Designing a nanobody against a DUF2958 domain

How does a protein grip a surface that mixes oily side chains, exposed backbone and negative charge? Burying nonpolar groups is favorable, but any polar group stripped of water needs a new partner. This is the problem posed by a site on a DUF2958 domain-containing protein from Coriobacteriia. All structures and binding effects here are model predictions, and experiments might show something different.

The target: MPSGPMDEGSEEMQKLVTKAIEGKAPALYETDIEGRDPFEAVAVAHYFSVFNGWDWYMTEYDPASRMAYGFVNGLEGEFGYFSIAEFEQANKAAGFELIERDAYWRPRRLSDIDRIG

The starting binder, a nanobody: QVQLQESGGGLVQAGDSLRLSCAASGRTDNIQLMGWFRQAPGKEREFVAGIIWSDGTTHYADFVKGRFTISRDNVKNTVYLQMNSLKPEDTAVYYCAALEISTGGRRVHLRFYWGQGTQVTVSS

Backbone model:
Amino acid sequence: MPSGPMDEGSEEMQKLVTKAIEGKAPALYETDIEGRDPFEAVAVAHYFSVFNGWDWYMTEYDPASRMAYGFVNGLEGEFGYFSIAEFEQANKAAGFELIERDAYWRPRRLSDIDRIG
Amino acid sequence: QVQLQESGGGLVQAGDSLRLSCAASGRTDNIQLMGWFRQAPGKEREFVAGIIWSDGTTHYADFVKGRFTISRDNVKNTVYLQMNSLKPEDTAVYYCAALEISTGGRRVHLRFYWGQGTQVTVSS
């Protein structure tokens, strides 16, 4: 069985925001376009947790504050802000990637995501 | 703050059953999920079972294979893990976890709480 990235047994965690994501993500408020359906915004990253089955779709990101904006598909689907720093803190406290970045995610509009129902 | 207290661990023989309990106290209004993780010596902590507080929906790790059942008591803010057909590989410290999710000003805030753990040892 091939080893995964976590076989190294180190404190290294999957990066939740890569340089590619930083380069693609609009700044906070940049997807707030008057007259446009907010579901036309592009999700540049997708995060999920096996613990609760939640999904977070990032449409905006600020590297300085490490705050993201996007669609949160949890108990109810809603737009909101979420902190990448809080995700990192949760993973560190857990000792594993409780919240994962979807490594196979390809950017696409929120309206094109089947799970957002 | 939320405090979690586990109980029910112990030393048993392969094939035996144990029931773990975890009581949550403190500010529990925003607890959305409670569940169990385990950590064997030299291994990473791994998910075992979880229960969504609002509707009772359960999730299990694949290795459980129907041997464990998570349940809850909403009045006591307590979750249980019924562990049947225990195997030596189930030996681990079992940790209760709670996930607090709160929203305000359109911000989703996450916080996890952990118990101290309870030892389960299964001898062959």

Residues are numbered sequentially along each chain, without an antibody numbering scheme. Every edit is made in the binder, on the best design so far, which at first is the starting sequence.

The first design changes Leu99 to Pro, Ile101 to Leu and Arg106 to Lys, all in the CDR3 loop. Leu99 grazes the target's Asn52, Ile101 rests on its Trp54, and Arg106 hydrogen-bonds to its Tyr69 and pairs backbones with its Tyr81. After these edits, the predicted affinity is about the same, and they are set aside. Pro99 meets the target's Phe51 and Trp54, Leu101 stays on Trp54, and Lys106 keeps the backbone pairing but loses the Tyr69 bond. Gains and losses may cancel.

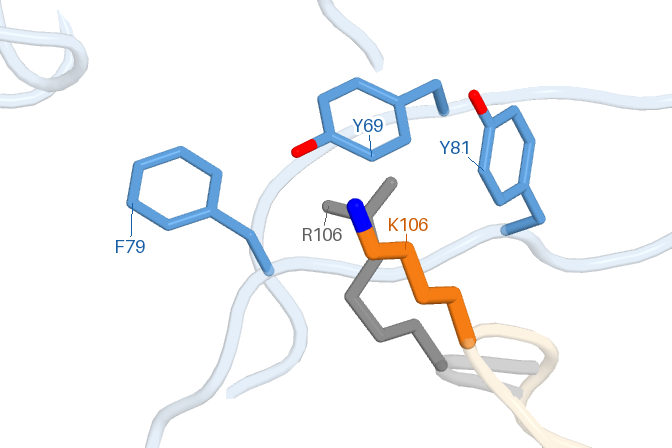
Arg106 to Lys beside Tyr69 and Tyr81, with the old side chain gray, the new one orange and target residues blue. Throughout, dashed lines are the polar contacts of just the one model drawn; the description keeps to bonds found in a majority of the models.

The next design changes His59 to Val in CDR2, with Leu110 to Asn and Phe112 to Tyr in CDR3. His59 brushes the target's Phe51, Leu110 lies against its Trp56 and Phe87, and Phe112 against its Ala90 and Leu98. Carrying these edits, the binder forms a weaker predicted interaction, and they are dropped. No reliable pose emerges, so we can only suspect that polar groups suit this oily patch poorly.

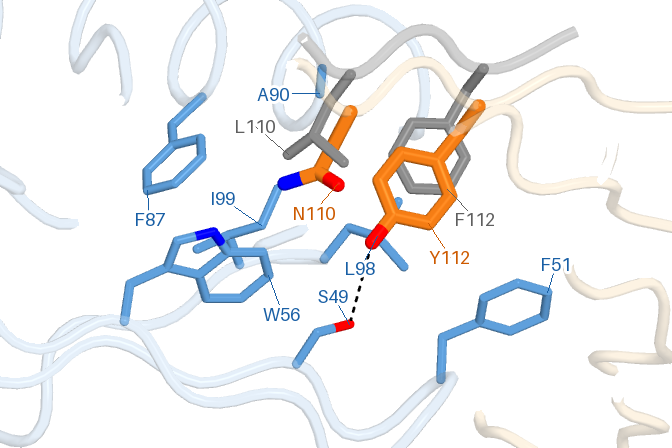
Leu110 to Asn and Phe112 to Tyr near the target's Trp56, Phe87, Ala90 and Leu98.

Now take His59 to Phe, Ile101 to Trp and Val108 to Phe. His59 and Ile101 sit by the target's Phe51 and Trp54, while Val108 pairs backbones with its Tyr81. Together the edits produce a large predicted gain in binding, giving a new best design so far. The pose shifts, with Phe59 against the target's Phe51 and Phe96, and Trp101 against its Ser49, Asn52, Trp54 and Ile99. Phe108 keeps the pairing and covers the target's Val72, Glu78 and Gly80. More buried surface probably helps, but no single edit can be credited yet.

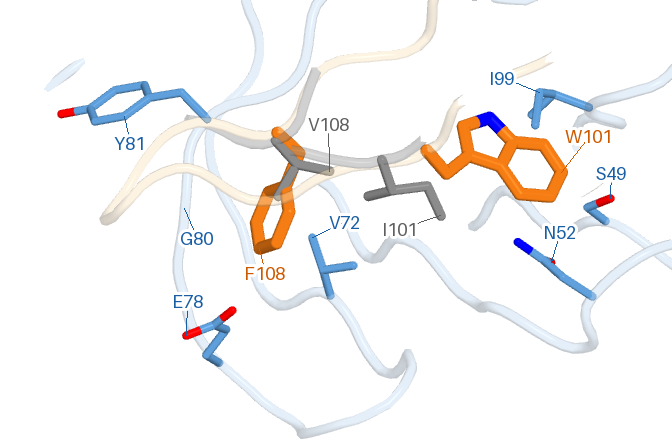
Val108 to Phe and Ile101 to Trp among the target's Asn52, Val72, Glu78 and Gly80.

Consider Phe59 to His, Phe108 to Tyr and Phe112 to Val. The first two rings make the contacts just described, and Phe112 spans the target's Ala90, Ala93, Ala94 and Leu98. This variant is predicted to be less able to bind and is discarded. In a shifted pose, His59 hydrogen-bonds to the backbone of the target's Phe51 and Tyr108 to its Glu78, while Val112 retains only Leu98. The new bonds apparently fail to repay the lost packing.

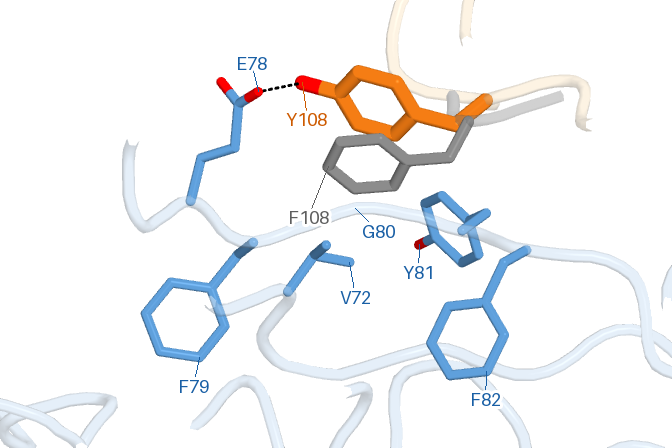
Phe108 to Tyr beside the target's Val72, Glu78 and Gly80.

Thr103, a CDR3 residue that only skims the target's Glu78, changes to Lys. After this edit, the predicted affinity is higher, and Lys103 is carried forward. It lies along Glu78 and forms a salt bridge with it, so added reach and positive charge are the likely reasons.

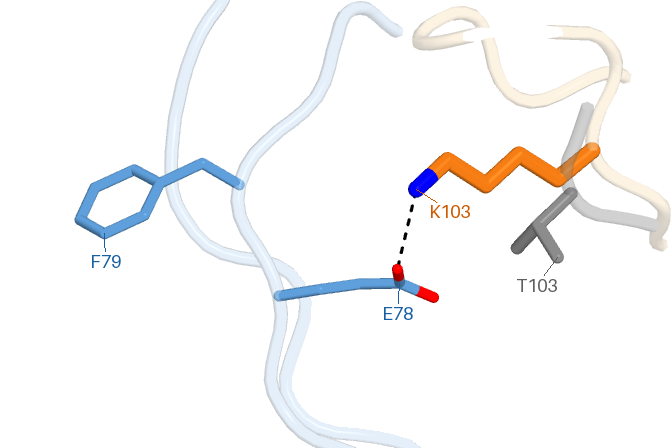
Thr103 to Lys beside the target's Glu78 and Phe79.

Next comes Phe108 to Met, replacing the ring over the target's Val72, Glu78 and Gly80. With Met, the modelled interaction is weaker than that of the best design so far, so Phe stays. Met touches the same residues, and the contacts alone do not explain the loss. A rigid, flat ring may fit better over glycine, which has no side chain in the way.

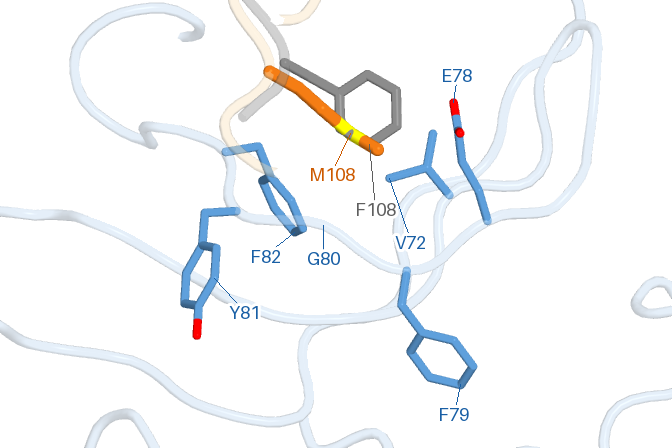
Phe108 to Met over the target's Val72, Glu78 and Gly80.

Another design combines Phe59 to Ile, Trp101 to Phe and Lys103 to Gly. Phe59 touches the target's Phe51, Trp101 now sits against its Trp54, Trp56 and Phe87, and Lys103 pairs with its Glu78. The edits produce a large predicted loss in binding and are rejected. Ile59 still meets Phe51, and Phe101 contacts the target's Asn52, Trp54 and Trp56, but Gly103 has no lasting partner. The missing salt bridge plausibly contributes, although all three edits may matter.

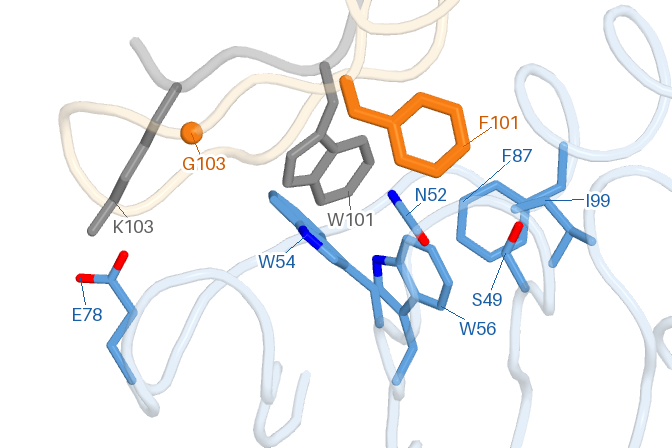
Trp101 to Phe and Lys103 to Gly near the target's Trp54, Trp56 and Glu78.

Phe59 to His and Phe108 to Tyr return, now with Arg111 to Gly in CDR3. The rings being replaced lie on the target's Phe51 and around its Gly80, while Arg111 has no stable contact. This variant is expected to be far less able to bind and is not kept. His59 touches the target's Phe51 and Phe96, Tyr108 again bonds to its Glu78, and Gly111 finds no partner. The contacts offer little explanation, though glycine might loosen the loop.

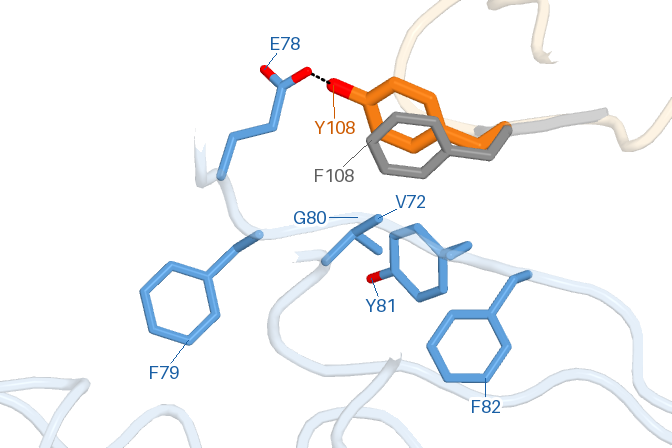
Phe108 to Tyr near the target's Glu78, Gly80 and Tyr81.

Phe108 to Arg puts a charge where the ring covers the target's Val72, Glu78 and Gly80. After this edit, the predicted affinity is much lower, and Phe remains. The binder adopts a different pose, in which Arg108 forms a salt bridge with Glu78 but loses the ring's packing. Charge pairing seems a poor substitute here.

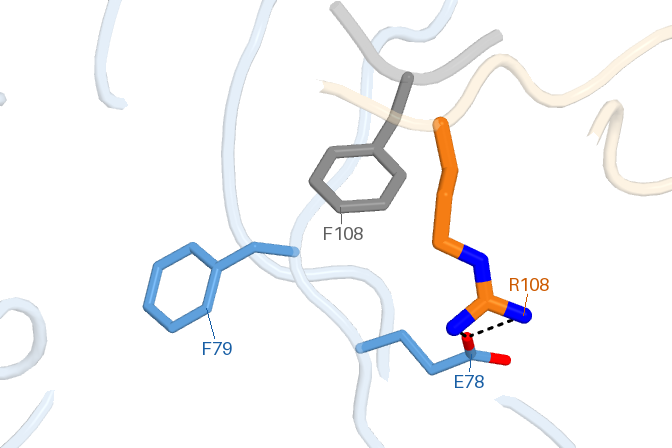
Phe108 to Arg near the target's Glu78 and Phe79, with the old binder laid onto the new pose.

Phe112 to Leu alters the side chain spanning the target's helical Ala90, Ala93 and Ala94 and its neighboring Leu98. Carrying Leu, the binder forms a far weaker predicted interaction, and the edit is dropped. Only Ala94 and Leu98 stay in contact. Small alanines leave a shallow surface that probably takes a broad ring to cover.

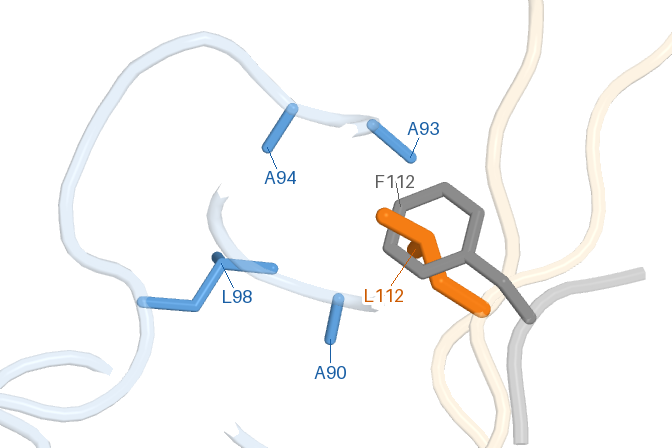
Phe112 to Leu against the target's Ala90, Ala93, Ala94 and Leu98.

Now consider Phe59 to Glu, Arg106 to Ile and Arg107 to Gly. Phe59 rests on the target's Phe51, Arg106 on its Tyr81, and Arg107 touches its Met67 and forms a salt bridge with its Glu86. The set produces a large computed loss in binding and is discarded. With no dependable pose, the cause is uncertain, but removing two positive charges and adding a negative one probably suits this acidic target badly.

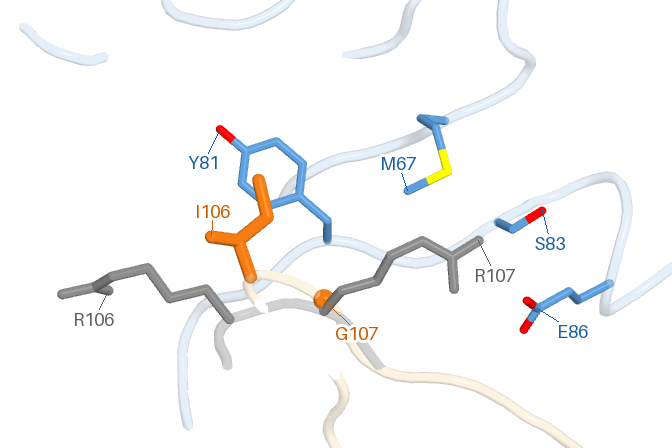
Arg106 to Ile and Arg107 to Gly near the target's Met67, Tyr81 and Glu86.

Phe59 to Val, made alone, replaces the ring lying on the target's Phe51. The variant is predicted to be much less able to bind, so Phe is retained. Val59 scarcely reaches Phe51, and the binder's Phe112 loses the target's Ala93 and Ala94. The ring may help seat the whole binder.

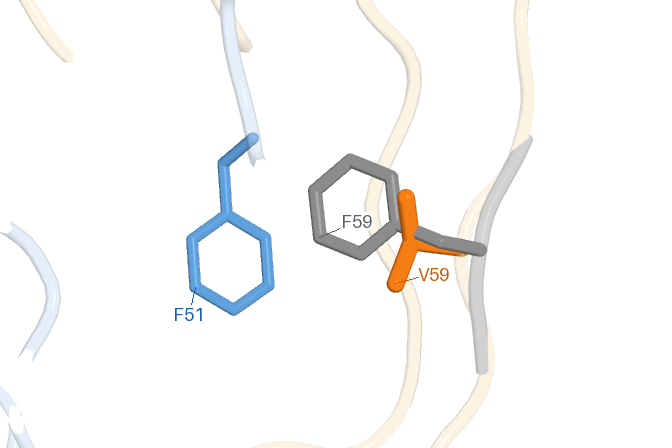
Phe59 to Val beside the target's Phe51, with the old binder laid onto the new pose.

Trp101 to Ile restores the starting residue where the ring touches the target's Trp54, Trp56 and Phe87. After this edit, the predicted affinity is higher, and this becomes the best design so far. Ile101 keeps both tryptophan contacts, and the binder's Leu33 gains the target's Leu98. The contacts do not settle why this helps, though a compact side chain may fit more easily. The earlier three-edit gain therefore probably came from Phe59 and Phe108.

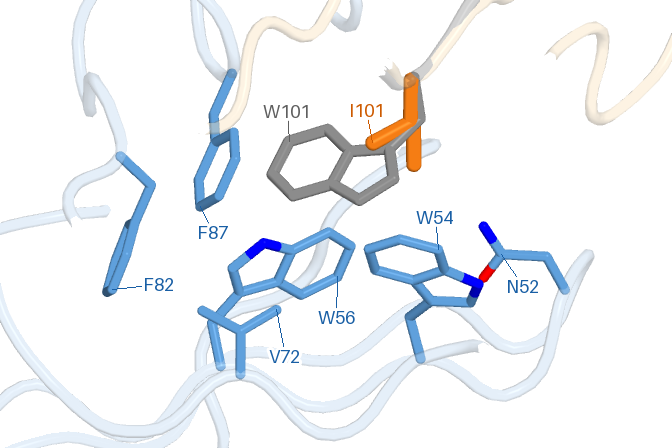
Trp101 to Ile near the target's Trp54, Trp56 and Phe87.

Phe108 to Leu replaces a ring that now touches the target's Trp54 as well as Val72, Glu78 and Gly80. With Leu, the modelled interaction is far weaker, and Phe stays. Leu108 keeps the backbone pairing but packs only against Val72, suggesting that being nonpolar is not enough without the ring's shape.

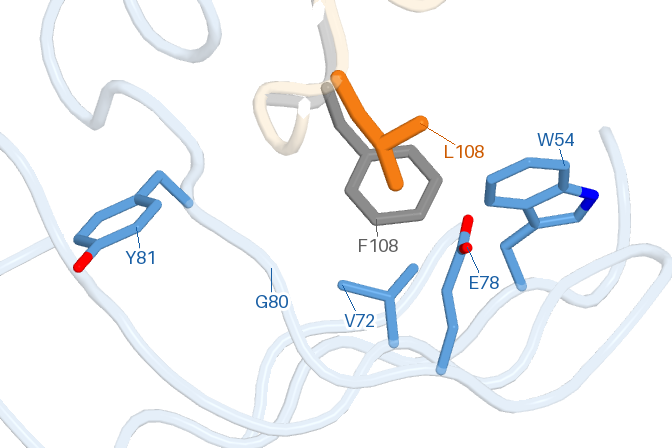
Phe108 to Leu among the target's Trp54, Val72, Glu78 and Gly80.

Leu110 to Pro changes a residue that contacts the target's Phe87 and Ile99 and hydrogen-bonds through its backbone to Glu86. The edit produces essentially no net change in predicted binding and is not adopted. Pro110 keeps Phe87 and Ile99 but loses the hydrogen bond. The pose shifts, and new contacts, such as the binder's Phe47 with the target's Phe51, may compensate.

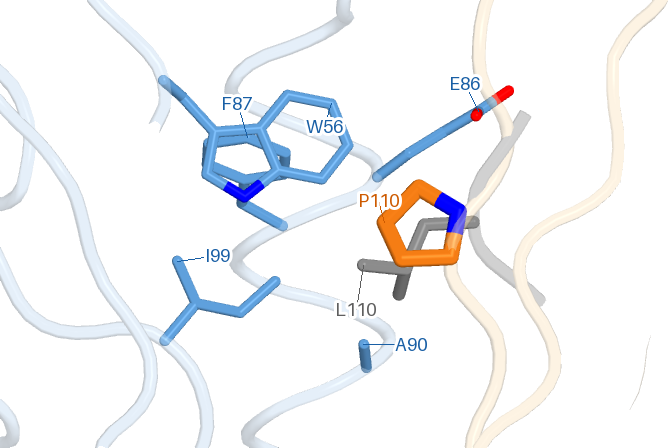
Leu110 to Pro near the target's Glu86, Phe87 and Ile99.

The best design overall carries His59 to Phe, Thr103 to Lys and Val108 to Phe. It has a confidently modelled interface and is predicted to bind far better than the start.

Its sequence: QVQLQESGGGLVQAGDSLRLSCAASGRTDNIQLMGWFRQAPGKEREFVAGIIWSDGTTFYADFVKGRFTISRDNVKNTVYLQMNSLKPEDTAVYYCAALEISKGGRRFHLRFYWGQGTQVTVSS

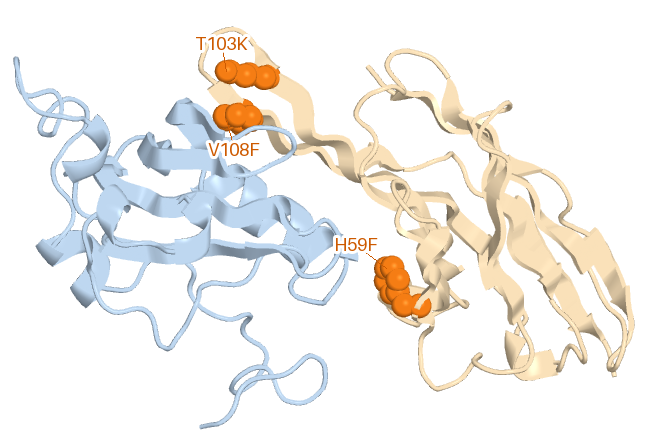
The final complex, with the target pale blue, the binder pale orange and the side chains that differ from the start as orange spheres.

For this target, the predictions favor phenylalanine at three binder positions: 59 against the target's Phe51, 108 over its Val72 and Gly80, and 112 across its alanine-rich helix and Leu98. They favor Lys103 opposite the target's Glu78, and Ile over Trp at binder position 101. The best design also retains backbone pairing from binder residues 106 and 108 to the target's Tyr81, a salt bridge from Arg107 to the target's Glu86, and a nonpolar residue at 110, though the pairing and the bridge are never tested alone. The predictions argue against swapping the three rings for aliphatic side chains, trading their packing for polar contacts, or stripping positive charge from CDR3.